User: The target is a phage tail assembly chaperone from Paracoccaceae, possibly just one domain of it, and the binder is a nanobody.

Target sequence: MFNVVTIPKFTRTVKVQVPDGDSHVEQSFKANFQVLSDDKSEGLNWSDIDGIKAFLREAMISADELVDEKNEPVAFSDEIREGLLSLPYVRVALLKTYTLAQVQESVGN

Starting nanobody: EVQLVESGGGVVQPGGSLRLSCVASRIIFSLNTMAWYRQTPGNQRDWLATITSDGTTLYADSVKGRFTVSRDNAKNTVYLQMNSLRPEDTALYYCRDLLVNYWGQGTLVTVSS

A model of the two together, with the target as the first chain:
Amino acid sequence: MFNVVTIPKFTRTVKVQVPDGDSHVEQSFKANFQVLSDDKSEGLNWSDIDGIKAFLREAMISADELVDEKNEPVAFSDEIREGLLSLPYVRVALLKTYTLAQVQESVGN
Amino acid sequence: EVQLVESGGGVVQPGGSLRLSCVASRIIFSLNTMAWYRQTPGNQRDWLATITSDGTTLYADSVKGRFTVSRDNAKNTVYLQMNSLRPEDTALYYCRDLLVNYWGQGTLVTVSS
């Protein structure tokens, strides 16, 4: 039995390579995604960062395990969403995480 | 709009090798995860390999160890190196941009004596 009305949702750990001096440090958070259907992504400009951000704004419904500089929990909000989406290294991590979730892989993935 | 153009297909003998290319335009290629699929007549497209923006690769069991996916972000190109080809690898090969859900037109690979 397949539910034709349900929009698939999934949660993934997003591993982010954050610039730190002359290298990077890995940080992570939990992102709650929804799968976007073709009609919801229609008309996005895929050659423009604003189009990519619009896609991610729709695809990432919320996030958890966010902290501030004092390692204190930060609640997800529209302000936090836009802050995350403004960072190139966060967008790269979100896109990687989202697209890998869409791929059928061999046994053991 | 988005364009993906596959090339490099042809006829080879069993045990031979081919390198497929897929050139992308009208996307921010360096941000996208790319994949290769293949299709035989009357069947669905089968996933073969995926490469992320940072070069992480994943393979289907049927091709693991024989096929290698790679990318050149400066050329907006993803490659599929196919070694130890078998007659069952005969198919139309497609690249796909997993973010945009766009397919190329395909390049034919025929493995026969």

Where on the target does it sit?

Advisor: On a largely helical site. One side includes the target's W46, in a loop, along with I49 and F55; the other runs from L95 and K96 through T99 and L100 to V103. All structures and outcomes here come from computation, with nothing measured experimentally. Numbering is sequential along each chain and follows no antibody scheme.

User: Is I27W+L98T+N101H something I'd regret ordering, binding-wise?

Advisor: Probably; predicted binding gets worse. In the starting nanobody, I27 in CDR1 grazes target W46 and S47, while in CDR3, L98 rests on target T99 and N101 brushes target D38. The candidate cannot be placed reliably, so its contacts are unknown and no single replacement can be blamed. The start remains the running best.

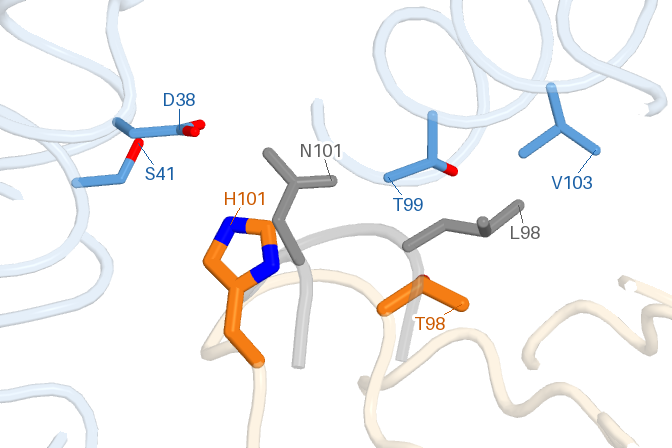
N101H and L98T near target D38, S41, T99 and V103, with old side chains gray, new ones orange and target residues blue. Here and below, any dashes link polar atoms that lie close in one sampled model; the text goes by what most predictions agree on, which may be fewer bonds.

User: If we introduce L99I, should we expect the binder to improve?

Advisor: Yes, improvement is expected, and this becomes the running best. Either side chain at this CDR3 position meets target W46 and F55, but isoleucine trades target L95 and T99 for Y98. Binder L58 and N101 gain contact with target L100 and D38 respectively, while binder L31 leaves target L95. Branching nearer the backbone may suit this aromatic patch.

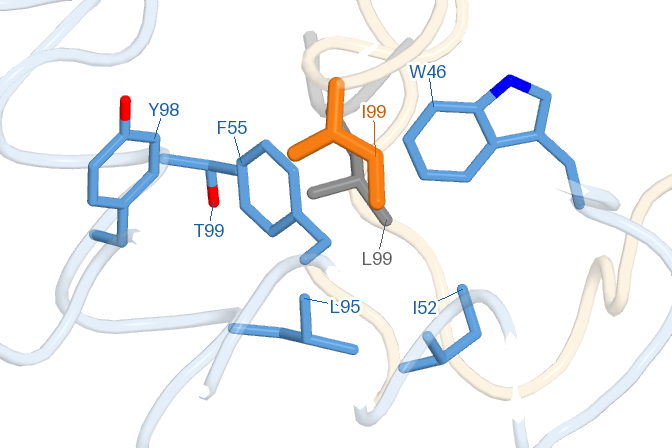
L99I among target W46, F55, L95, Y98 and T99.

User: Does the I27L variant of that design lose affinity for the target?

Advisor: Yes, it is predicted to, so I27 stays. Leucine presses on target W46, which isoleucine only grazes, but binder L58 loses its contact with target L100. Closer local packing need not improve the whole interface.

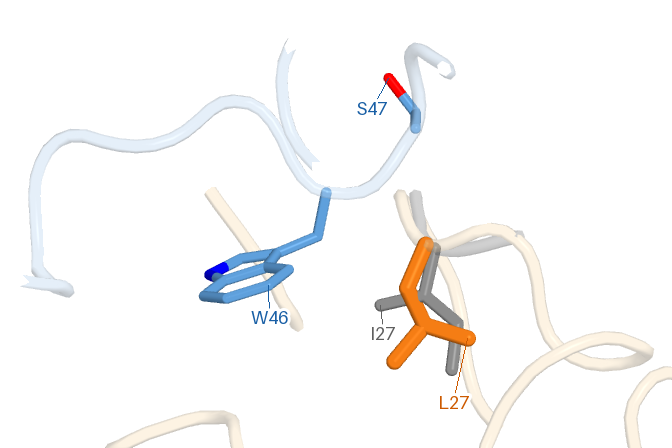
I27L beside target W46 and S47.

User: Would I regret ordering T50L?

Advisor: No, it improves predicted binding and joins L99I in the running best. Threonine at this CDR2 position hardly reaches target L100 and V103, whereas leucine lies against both. A longer nonpolar side chain plausibly covers that hydrophobic pair better, although binder L58 gives up its contact with target L100.

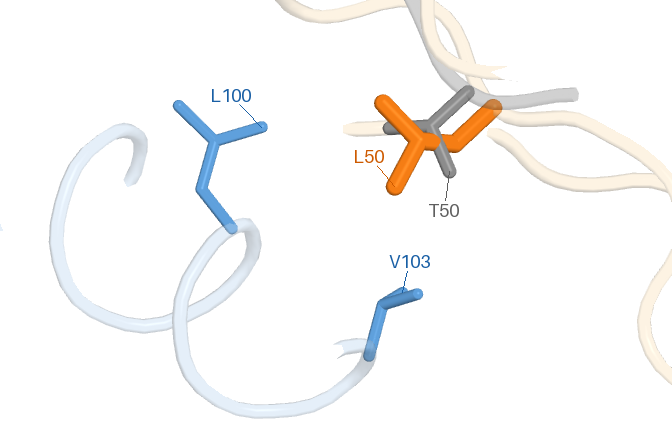
T50L beside target L100 and V103.

User: Should we expect an improvement from V100P?

Advisor: No, expect a decline. Proline in CDR3 keeps valine's contact with target W46 and adds S41, and CDR1 gains contacts with target I52 and V92. However, binder V2 loses target W46, binder W47 loses target V103, and the hydrogen bond from binder T33 to target T99 disappears. Proline's constrained backbone may change how the nanobody sits.

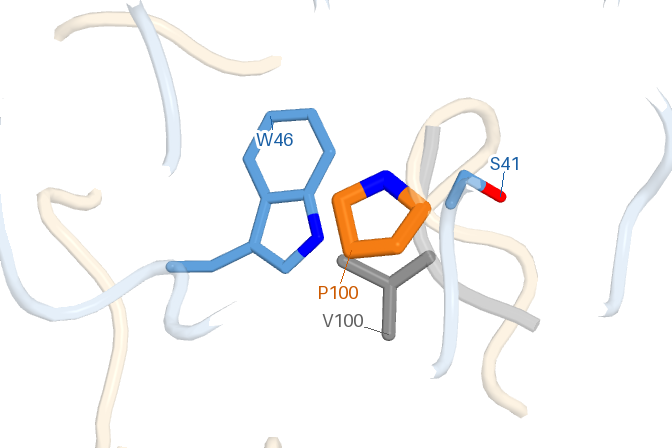
V100P beside target S41 and W46.

User: Does the L31M+L50A+S53H candidate lose affinity?

Advisor: No, it gains predicted affinity, and all three replacements enter the running best. In CDR1, methionine settles against target I49, V92 and L95, which leucine only skims. In CDR2, histidine lies against target V92 and K96, where serine just brushes V92. Alanine gives up leucine's packing against target L100 and V103, keeping only a light touch on V103. This candidate alone cannot apportion the credit.

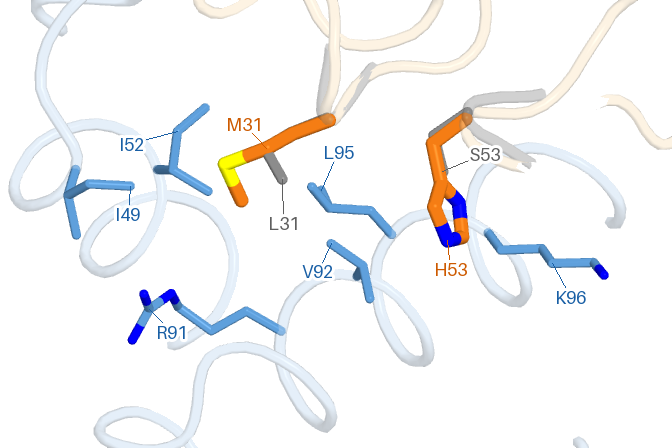
L31M and S53H with target I49, V92, L95 and K96.

User: On this new background, is V100P an order I'd regret?

Advisor: Probably; modelled binding gets far worse. Proline again touches target S41 as well as W46, but the nanobody shifts. Binder I28 loses its backbone hydrogen bond with target W46, binder V2 leaves that tryptophan, and binder M31 leaves target I49. A new contact between binder I99 and target T99 apparently cannot compensate, and valine stays.

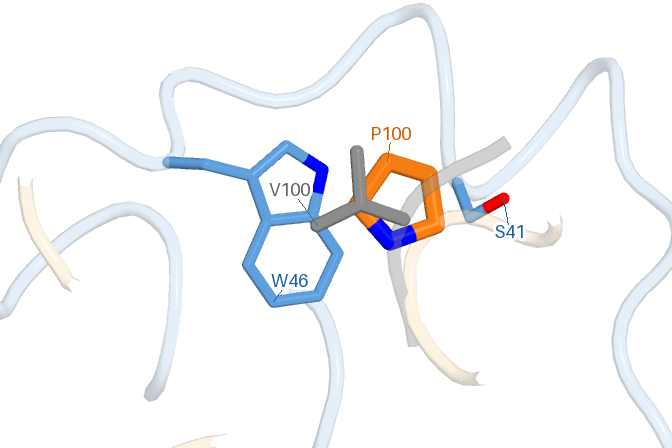
V100P with target S41 and W46.

User: If we introduce L58F, should the binder improve?

Advisor: No, a decline is predicted. Leucine in CDR2 lightly touches target L100, V103 and Q104. Phenylalanine sits more firmly on L100, but target K96 loses its packing with binder D54 and its hydrogen bond with binder T56. Accommodating the ring may pull CDR2 away from that lysine.

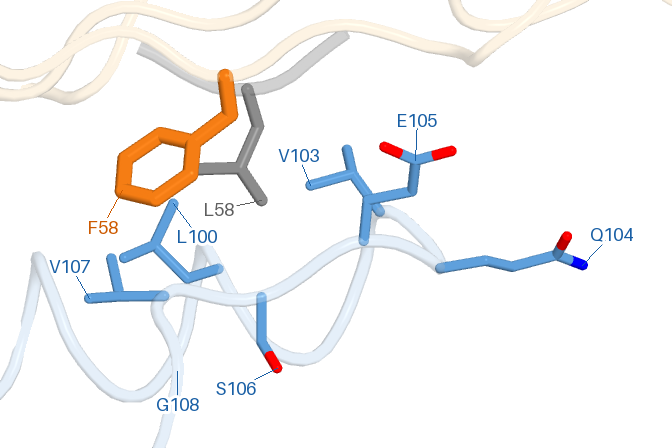
L58F near target L100, V103 and Q104.

User: Does N32F cost affinity?

Advisor: Yes, computed affinity falls. Asparagine in CDR1 grazes target I52 and L95, while phenylalanine lies against W46 and I52, and its CDR1 neighbours gain contacts there too. Yet binder D54 and T56 lose the same interactions with target K96, and binder I99 leaves target L95. The added bulk seems to favor one side of the site at the other's expense.

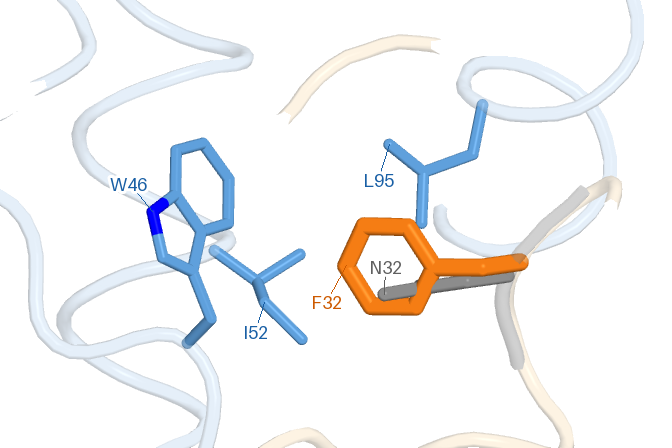
N32F among target W46, I52 and L95.

User: Would ordering I27D be cause for regret?

Advisor: Probably; predicted binding is far worse. Isoleucine skims target W46 and S47, and aspartate only S47. Binder I28 loses both its backbone hydrogen bond with target W46 and its packing against S47, and binder V2 also leaves W46. A charge here may unsettle the nonpolar surroundings of the tryptophan.

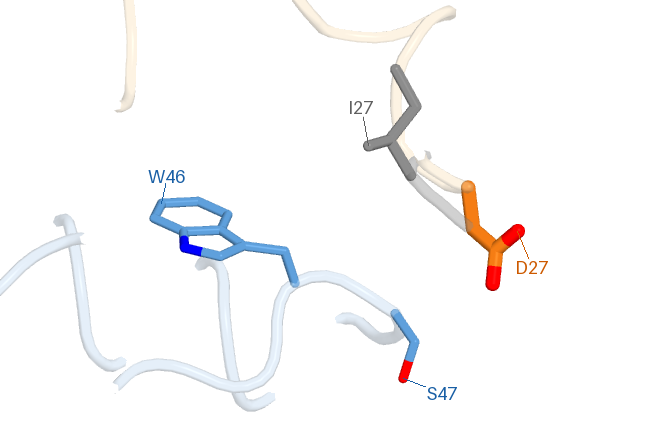
I27D beside target W46 and S47.

User: If we revert with H53S, should we expect improvement?

Advisor: No, expect a decline. Histidine's contacts with target V92 and K96 shrink to serine's faint touch on V92. This isolates one of the three earlier replacements and supports keeping H53, probably because its ring spans a gap that serine cannot.

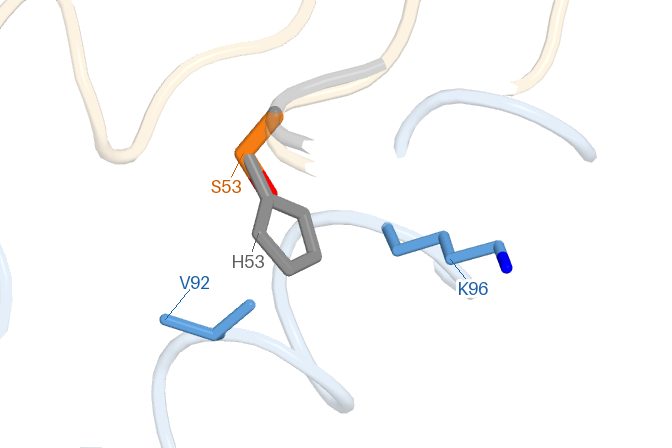
H53S beside target V92 and K96.

User: Does I27L lose affinity when made in the current running best?

Advisor: Yes, a loss is predicted here too. Leucine again leans more closely on target W46, and this time binder N101 loses a hydrogen bond to target D38. Isoleucine's shape may help position the nanobody, though the local contacts don't explain the preference.

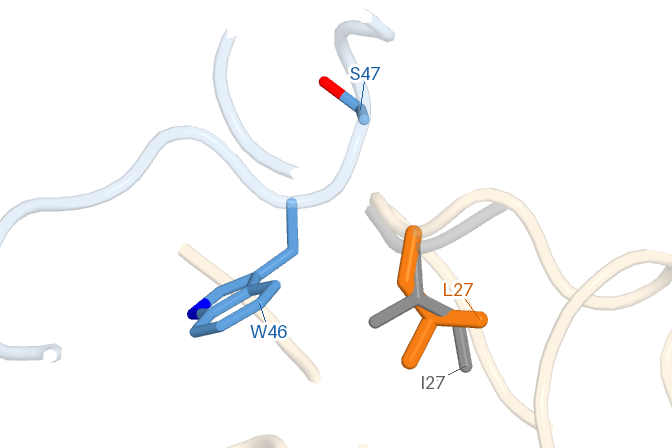
I27L with target W46 and S47.

User: Is T57I something I'd regret ordering?

Advisor: Not really; predicted binding is about the same. Neither side chain at this CDR2 position keeps a steady contact with the target, which may be why losing the hydroxyl matters little. The running best retains T57.

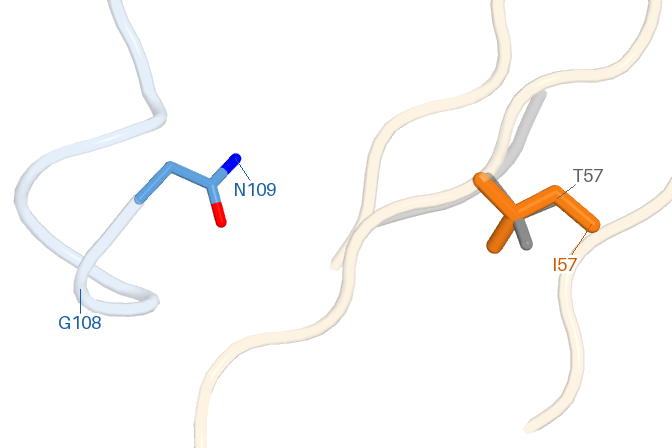
T57I with target G108 and N109.

User: Should we expect A50T+L58F+V100P to improve the binder?

Advisor: No, a decline is expected. Threonine loses alanine's light touch on target V103, phenylalanine rests on target L100, and proline keeps target W46. CDR1 gains target I52 and R91 but loses I49 and the hydrogen bond to T99, while binder V2 leaves W46. L58F and V100P each fare worse alone, so A50T's share is unclear.

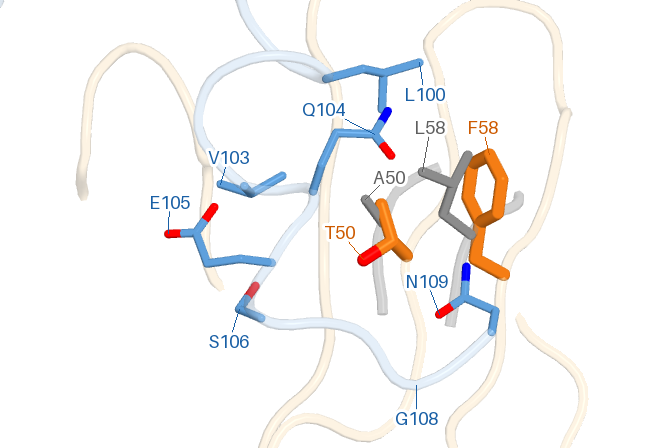
L58F and A50T near target L100, V103 and Q104.

User: Does the N101G variant lose affinity?

Advisor: Yes, the predicted loss is large. Asparagine in CDR3 both lies against target D38 and hydrogen-bonds to it, whereas glycine makes no lasting contact. Binder L98 gains a backbone hydrogen bond to target Q102, apparently too little in exchange. Glycine may also loosen the loop.

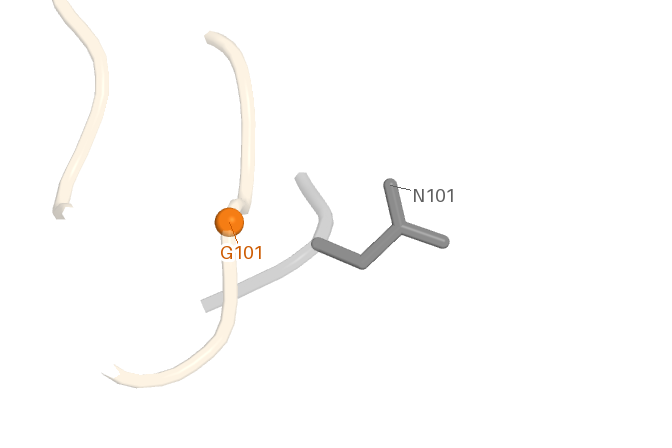
N101G with the old binder overlaid on the new pose and no target residue near enough to draw.

User: Would I regret an order for A50D?

Advisor: Probably; computed binding is far worse. Alanine sits at the edge of target V103, and the aspartate candidate has no trustworthy placement from which to read contacts. One plausible cause is the cost of putting a charge beside the target's hydrophobic L100 and V103.

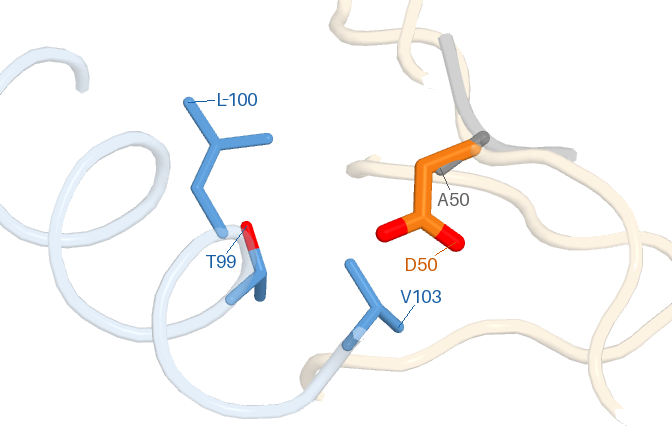
A50D overlaid on the earlier design's pose, with target T99, L100 and V103.

User: If we introduce L58T, should binding improve?

Advisor: No, expect no meaningful change. Threonine brushes target L100, V103 and Q104 just as leucine does. This position seems to accept a smaller polar side chain more readily than phenylalanine's ring. The running best keeps L58.

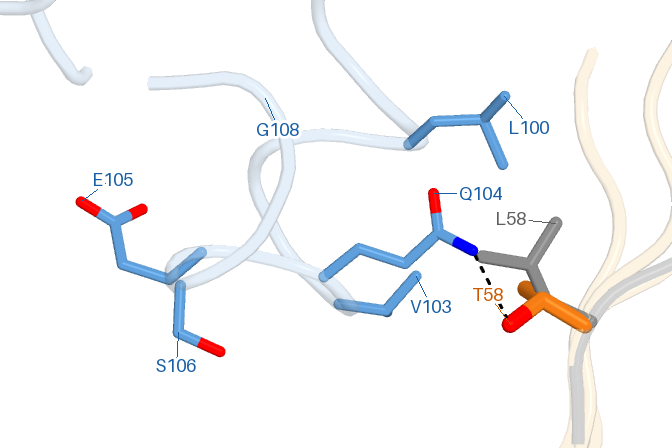
L58T near target L100, V103 and Q104.

User: Does N32F+A50T+L58F lose affinity for the target?

Advisor: Yes, predicted affinity drops sharply. Binder F32 meets target W46 and I52, and binder F58 meets target L100, where the old side chains make only light contacts. Binder T50 has no steady partner. CDR1 gains further contacts around target W46 and I52, but binder M31 leaves target I49, binder T33 loses its hydrogen bond to target T99, and binder D54 no longer rests against target K96. Both phenylalanines are unfavorable alone, and their costs may accumulate.

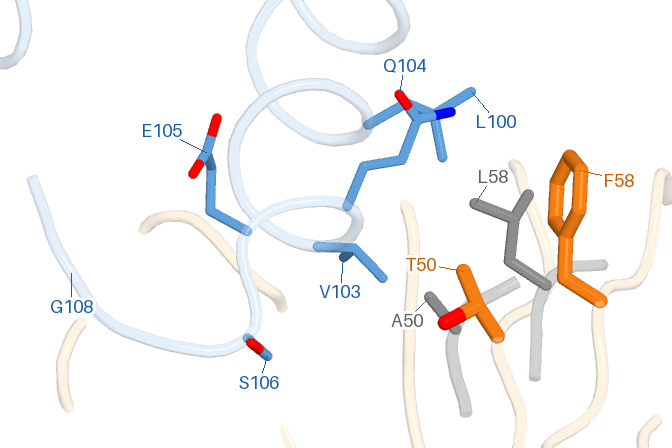
L58F and A50T with target L100, V103 and Q104.

User: Which design comes out best overall?

Advisor: The one carrying L31M+T50A+S53H+L99I relative to the start. Its predicted binding is far better than the starting nanobody's, and its interface is modelled with confidence.

Final sequence: EVQLVESGGGVVQPGGSLRLSCVASRIIFSMNTMAWYRQTPGNQRDWLAAITHDGTTLYADSVKGRFTVSRDNAKNTVYLQMNSLRPEDTALYYCRDLIVNYWGQGTLVTVSS

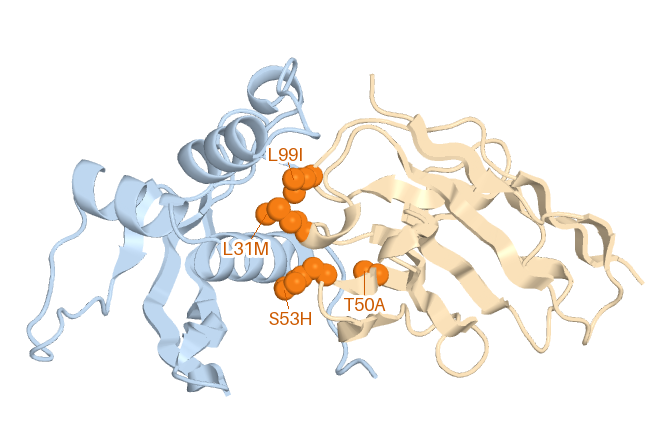
The whole final complex, with the target pale blue, the binder pale orange and side chains that differ from the start as orange spheres.

User: What does this target want from a binder?

Advisor: The predictions favor nonpolar side chains around target W46, supplied by binder V2, I99 and V100, together with a backbone hydrogen bond from binder I28. Isoleucine is preferred to leucine at binder positions 27 and 99. Histidine beats serine at binder position 53, reaching target V92 and K96. Binder M31 bridges target I49, V92 and L95, though its own benefit is not isolated.

They also favor keeping the polar contacts: binder N101 with target D38, binder T33 with target T99, and the salt bridge and hydrogen bond that binder D54 and T56 make with target K96. Binder position 50 appears to suit nonpolar residues, with leucine helping alone and alanine present in the best combination. T57I and L58T are tolerated without gain.

The predictions disfavor aspartate at binder positions 27 and 50, proline at 100, glycine at 101, and phenylalanine at 32 or 58. Those rings add local contact while disturbing interactions with target K96, so judge a replacement by what the whole interface keeps as well as by what the new side chain touches.